# Substitutions in an antibody Fv against a Halomonas DUF2835 domain-containing protein

Target sequence: MHSIDVILHLSVTECLAYYEGRYDNVRARSVDGRWVVFPAHAVQRVVGHEGVHGVFRITFTDQGRFHHIVPLNRY

Starting heavy and light variable domains: VH: QVQLKQSGPGLVQPGGSLSITCTVSGFSLILEFFHWVRQSPGKGLEWLGVIFLYESTKYNTPFTSRLSINKDNSKSQVFFKMNSLQSNDTAIYYCAREEDPTNDALGYWGQGTLVTVSA VL: DIQMTQSPVILSVSPGERVSFSCRASQSVGNNLHWYQQRTNGSPRLLIKYATTLESGIPSRFSGSGSGTDFTLSINSVESEDIADYYCQQAYSYPYTFGAGTKLELK

The site spans target strand residues Ile7 to Leu10, Arg27 to Ser30, Gly33, Trp35 and His53 to Val55, with Val31, Asp32 and Tyr75 in loops. Heavy-chain loops supply most of the starting contacts, while heavy Glu98 and light Tyr94 engage target Arg29. Numbering is sequential along each chain, not by an antibody scheme. All structures and binding outcomes are computed, and none has been measured.

## Heavy L29M and F52G

If heavy L29M and F52G were made, binding would probably be severely compromised. No reliable pose emerges. Heavy Leu29 has no persistent target contact, but heavy Phe52 rests against target Asp32 and Gly33, which glycine has no side chain to cover.

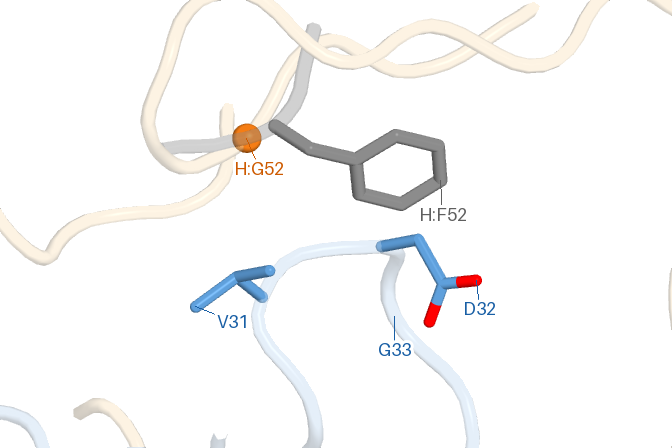
Heavy F52G beside target Val31, Asp32 and Gly33, with the old side chain gray, the new orange and the target blue. The close-ups each come from a single predicted structure, whose polar contacts are dashed; only those that persist from model to model count as bonds in the text.

## Heavy F52Y and D104E

Introduce heavy F52Y and D104E, and the prediction is a steep decline in binding. The complex cannot be placed with confidence. Both changes are conservative, yet the added hydroxyl may disturb the fit at target Asp32 and Gly33, or the longer acid the packing on target Trp35.

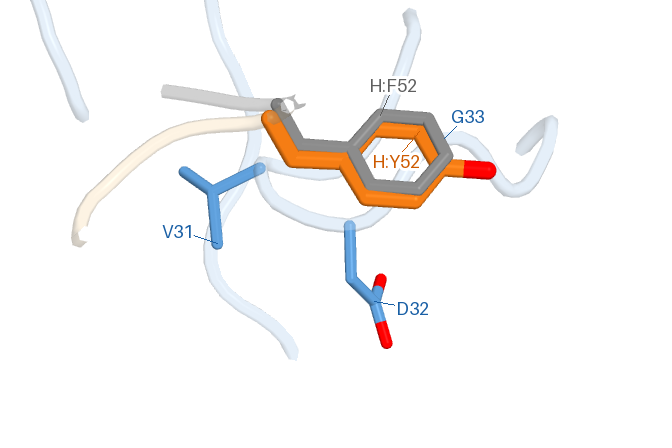
Heavy F52Y, overlaid on the earlier pose, near target Val31, Asp32 and Gly33.

## Heavy F52G and D104P

Following heavy F52G and D104P, the modelled complex shows greatly impaired binding. Its arrangement is uncertain. Besides the loss of the ring, proline replaces the residue against target Trp35 and may distort CDR-H3.

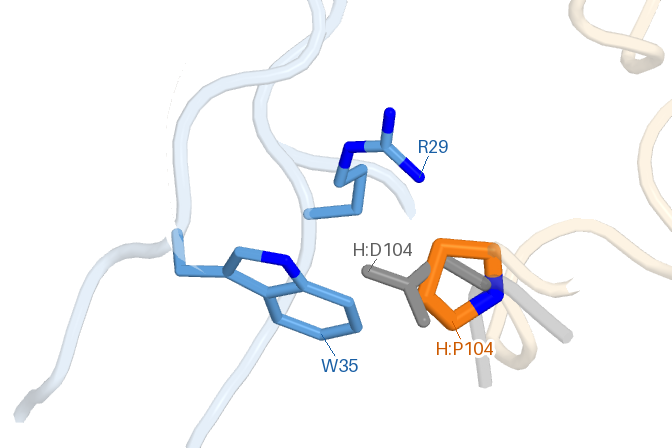
Heavy D104P near target Arg29 and Trp35.

## Heavy K58R and T102Q

For heavy K58R and T102Q, the model gives improved binding. Heavy Thr102 only grazes target Arg27 and Trp35, whereas glutamine hydrogen-bonds to the backbone of target Ile7 and His9 and packs against Leu10. A long amide suits exposed strand backbone. Light Tyr50 also gains packing and a hydrogen bond with target Arg27, while heavy Phe33 loses target Val31.

Heavy position 58 makes no lasting contact in either form, so glutamine is the likelier contributor, though it is not tested alone. Both substitutions carry forward.

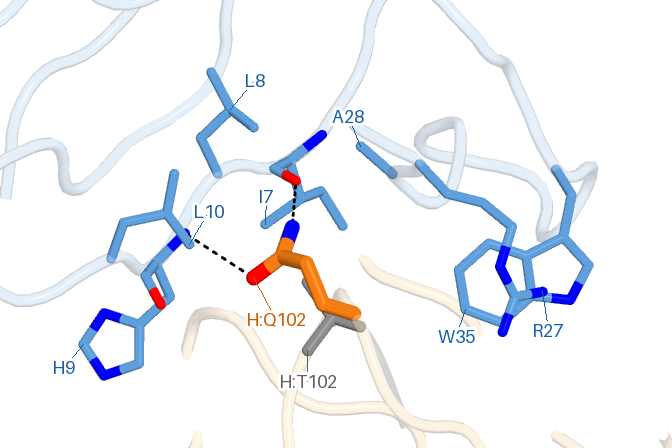
Heavy T102Q with target Ile7 to Leu10, Arg27, Ala28 and Trp35.

## Heavy I30Y and F52R

With heavy I30Y and F52R, binding would probably be much weaker than in the best design so far. Heavy Tyr30 loses isoleucine's packing on target Tyr75. Heavy Arg52 packs on target Asp32 and hydrogen-bonds to its backbone, but leaves Gly33. A flexible, charged chain may cover glycine less well than a flat ring does.

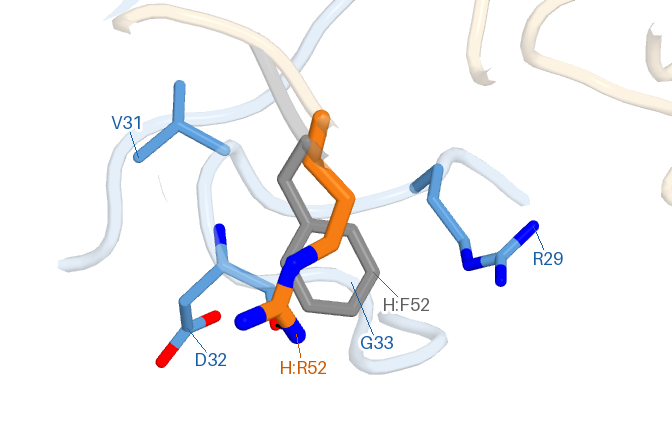
Heavy F52R near target Arg29 and Val31 to Gly33.

## Heavy F52Q and light Y50R

Introducing heavy F52Q and light Y50R brings a sharp decline in predicted binding. No dependable pose results. Glutamine removes the ring over target Gly33, and arginine replaces a hydrogen-bond partner of target Arg27 with a potentially repulsive charge.

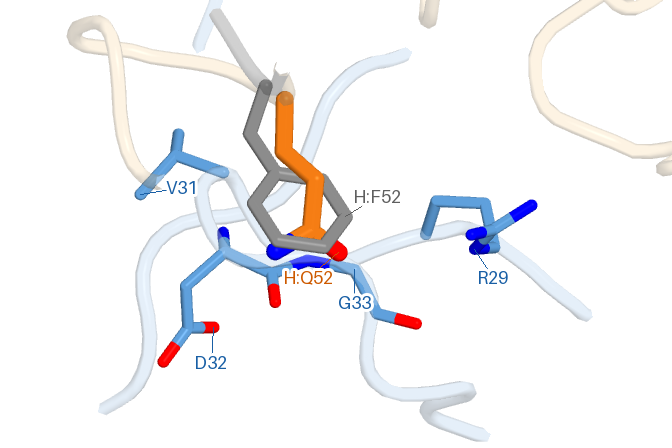
Heavy F52Q, superimposed on the earlier pose, near target Arg29 and Val31 to Gly33.

## Heavy P101W and light Y50S

Following heavy P101W and light Y50S, the computed complex shows impaired binding. Heavy Pro101 packs on target Ile7 and His9 and shares a backbone hydrogen bond with Arg29. Tryptophan spreads across target Ile7 to Leu10, Val26 and Ala28, exchanging that bond for one to the His9 backbone.

However, heavy Gln102 trades its previous contacts for a bond to the target Arg27 backbone, and light Ser50 loses Arg27. Although heavy Phe33 regains target Val31, the added packing apparently does not repay these losses.

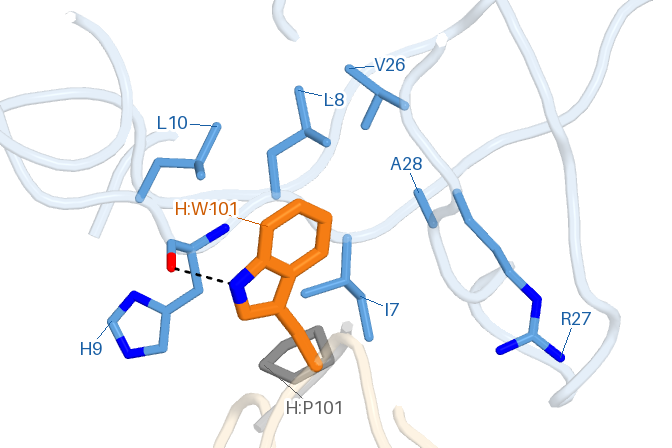
Heavy P101W with target Ile7 to Leu10 and Val26 to Ala28.

## Heavy L53F and light Y50F

The model reports heavily impaired binding for heavy L53F and light Y50F. It finds no convincing pose. Phenylalanine may be too bulky where heavy Leu53 meets target Ile7 and Val31, and light Phe50 lacks the hydroxyl for bonding to target Arg27.

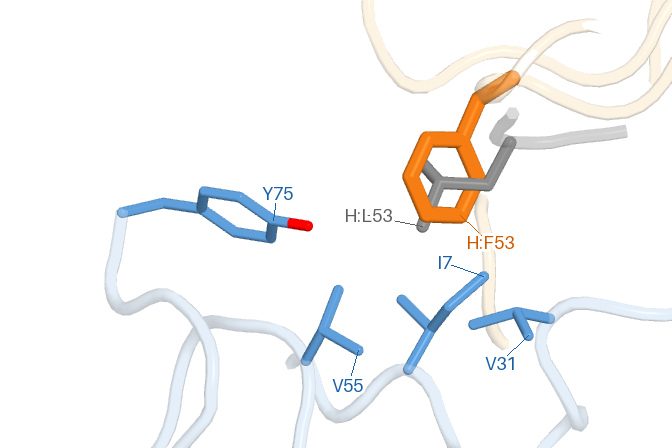
Heavy L53F near target Ile7, Val31, Val55 and Tyr75.

## Heavy F52Y and S56L

If heavy F52Y and S56L were made, binding would probably be compromised. Heavy Tyr52 keeps target Gly33, reaches Ile7 and hydrogen-bonds to the Val31 and Asp32 backbone. Heavy Leu56 packs on target Val31, where serine merely brushed Asp32. Yet heavy Phe33, Tyr54 and Pro101 lose target Gly33, Val31 and Ile7, respectively, suggesting that the new contacts displace established ones.

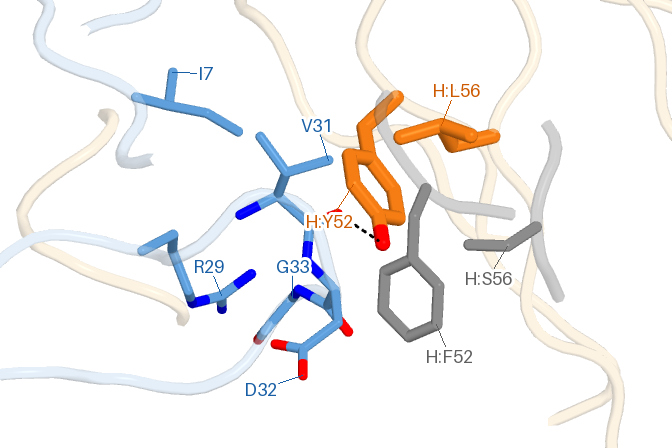
Heavy F52Y and S56L with target Ile7, Arg29 and Val31 to Gly33.

## Heavy I30T and L53N

Introduce heavy I30T and L53N, and expected binding falls steeply. The pose is unresolved. Both substitutions put polar groups where hydrocarbon packed, against target Tyr75 and against Ile7 and Val31, respectively, probably weakening hydrophobic burial.

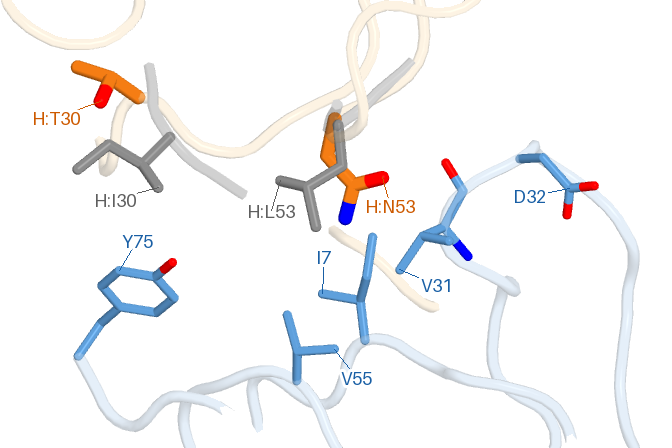
Heavy I30T and L53N, overlaid on the earlier pose, near target Ile7, Val31, Asp32, Val55 and Tyr75.

## Heavy Y54F and D104S

After heavy Y54F and D104S, the complex shows much poorer predicted binding. No trustworthy pose remains. Phenylalanine retains the ring that meets target Val31, while serine shortens a residue that now both packs on and hydrogen-bonds to target Trp35. Losing that bond is plausible, but the missing tyrosine hydroxyl could also matter.

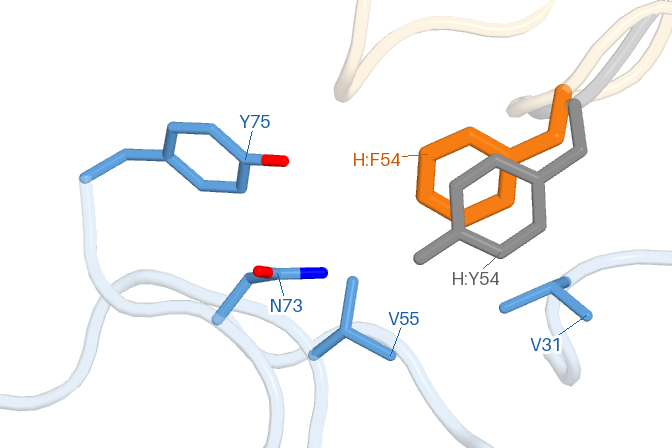
Heavy Y54F, placed on the earlier pose, near target Val31, Val55, Asn73 and Tyr75.

## Heavy E32Y and S56L

The calculation for heavy E32Y and S56L indicates improved binding. Heavy Glu32 scarcely reaches target His9, whereas tyrosine both packs against it and hydrogen-bonds to it, a natural pairing of polar rings. Heavy Leu56 covers target Val31 and Asp32. Heavy Gln102 gives up its bond to the target His9 backbone, and light Tyr50 its packing on target Arg27.

Both substitutions carry forward. Leucine's different result alongside heavy Tyr52 shows why a pair's outcome cannot simply be assigned to one member.

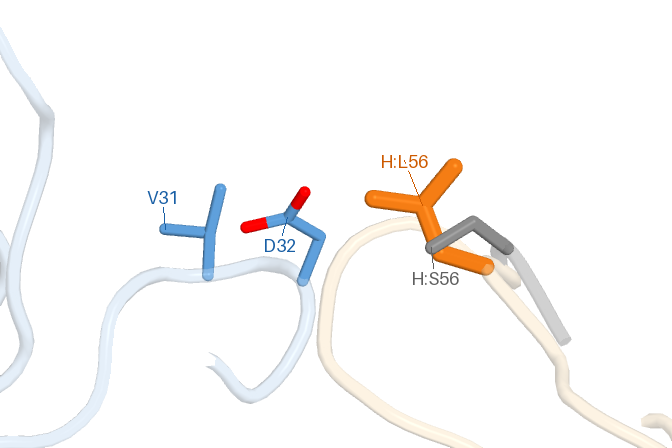
Heavy S56L beside target Val31 and Asp32.

## Heavy L31M and F33L

Were heavy L31M and F33L made, binding would probably suffer badly. The model cannot settle on a pose. Heavy Leu31 fits among target Ile7, His9, His53, Gly54 and Tyr75, and heavy Phe33 spans target Ile7, Arg29 and Gly33. The replacements remain hydrophobic, so shape may matter here.

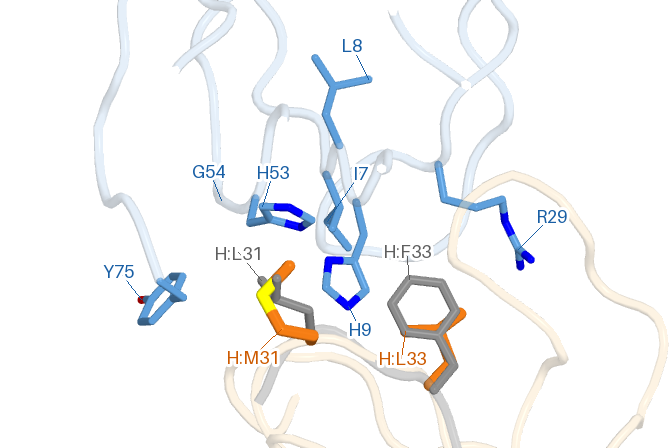
Heavy L31M and F33L, overlaid on the earlier pose, with target Ile7 to His9, Arg29, His53, Gly54 and Tyr75.

## Heavy F52Y and light Y96G

Introducing heavy F52Y and light Y96G produces a decline in predicted binding. Heavy Tyr52 preserves packing on target Asp32 and Gly33, and light Gly96 loses only a glancing contact with target Arg29. These contacts do not explain the result.

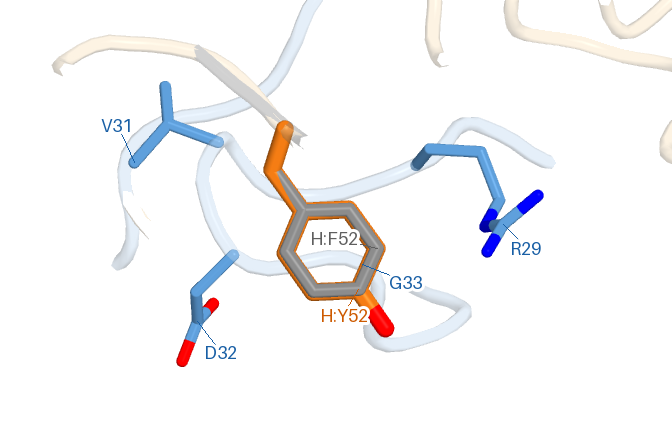
Heavy F52Y near target Arg29 and Val31 to Gly33.

## Heavy L53S and L56M

Following heavy L53S and L56M, modelled binding is severely impaired. There is no credible pose. Serine cannot match heavy Leu53's packing on target Ile7 and Val31, and may unsettle its backbone bond to Val31. Methionine also changes the shape presented to target Val31 and Asp32.

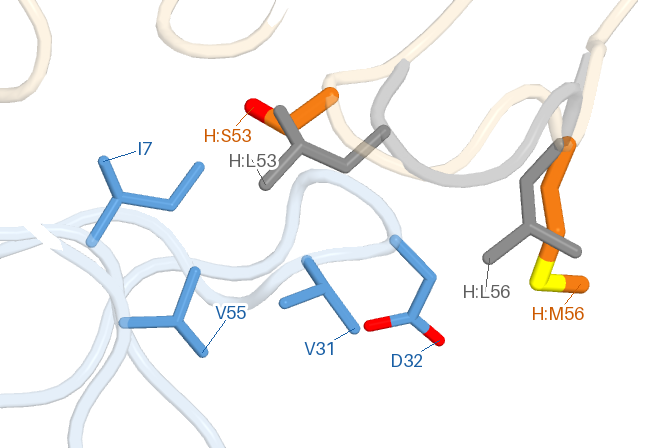
Heavy L53S and L56M, superimposed on the earlier pose, near target Ile7, Val31, Asp32 and Val55.

## Heavy N103S and light S93E

For heavy N103S and light S93E, the model returns improved binding. Heavy position 103 only skims target Trp35 before and after, and light position 93 has no consistent target contact. Direct contacts leave the gain unexplained. Both substitutions are retained.

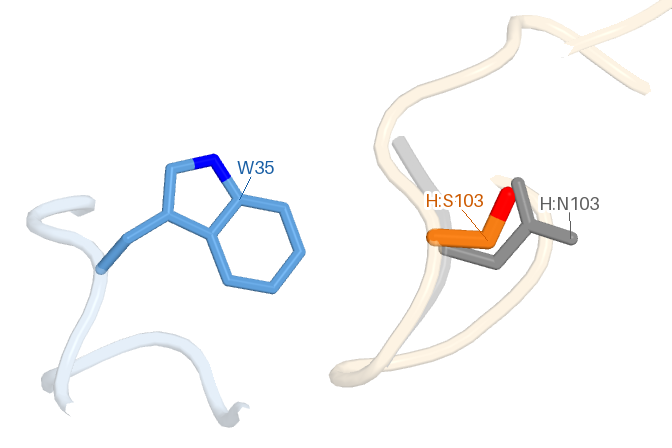
Heavy N103S beside target Trp35.

## The resulting design

The best design overall combines heavy E32Y, S56L, K58R, T102Q and N103S with light S93E. Its predicted binding is far better than the starting design's, and its interface is modelled with confidence.

Final sequence: VH: QVQLKQSGPGLVQPGGSLSITCTVSGFSLILYFFHWVRQSPGKGLEWLGVIFLYELTRYNTPFTSRLSINKDNSKSQVFFKMNSLQSNDTAIYYCAREEDPQSDALGYWGQGTLVTVSA VL: DIQMTQSPVILSVSPGERVSFSCRASQSVGNNLHWYQQRTNGSPRLLIKYATTLESGIPSRFSGSGSGTDFTLSINSVESEDIADYYCQQAYEYPYTFGAGTKLELK

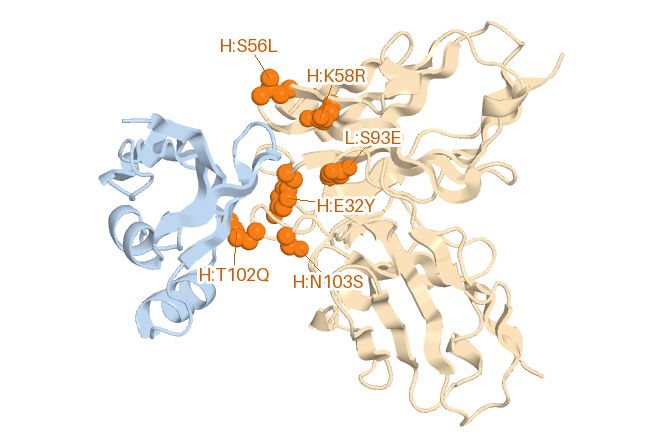
The final complex, with the target pale blue, the binder pale orange and substituted side chains as orange spheres.

## What the target asks of a binder

The predictions favor closely fitted hydrophobic side chains: heavy Leu31, Phe33, Leu53 and Pro101 around target Ile7, with heavy Phe52, Tyr54 and Leu56 along target Val31 to Gly33.

They also favor polar partners with enough reach: heavy Tyr32 for target His9, heavy Gln102 for the target Ile7 backbone, heavy Asp104 for target Trp35 and light Tyr50 for target Arg27. Heavy Glu98 supplies a salt bridge to target Arg29, and light Tyr94 a hydrogen bond.

Every candidate replacing heavy Phe52, Leu53 or Asp104, or light Tyr50, is predicted to bind worse, although each carries a second substitution. The computed results therefore favor preserving these residues, avoiding bulk that displaces neighbors, and building outward from positions that make little contact.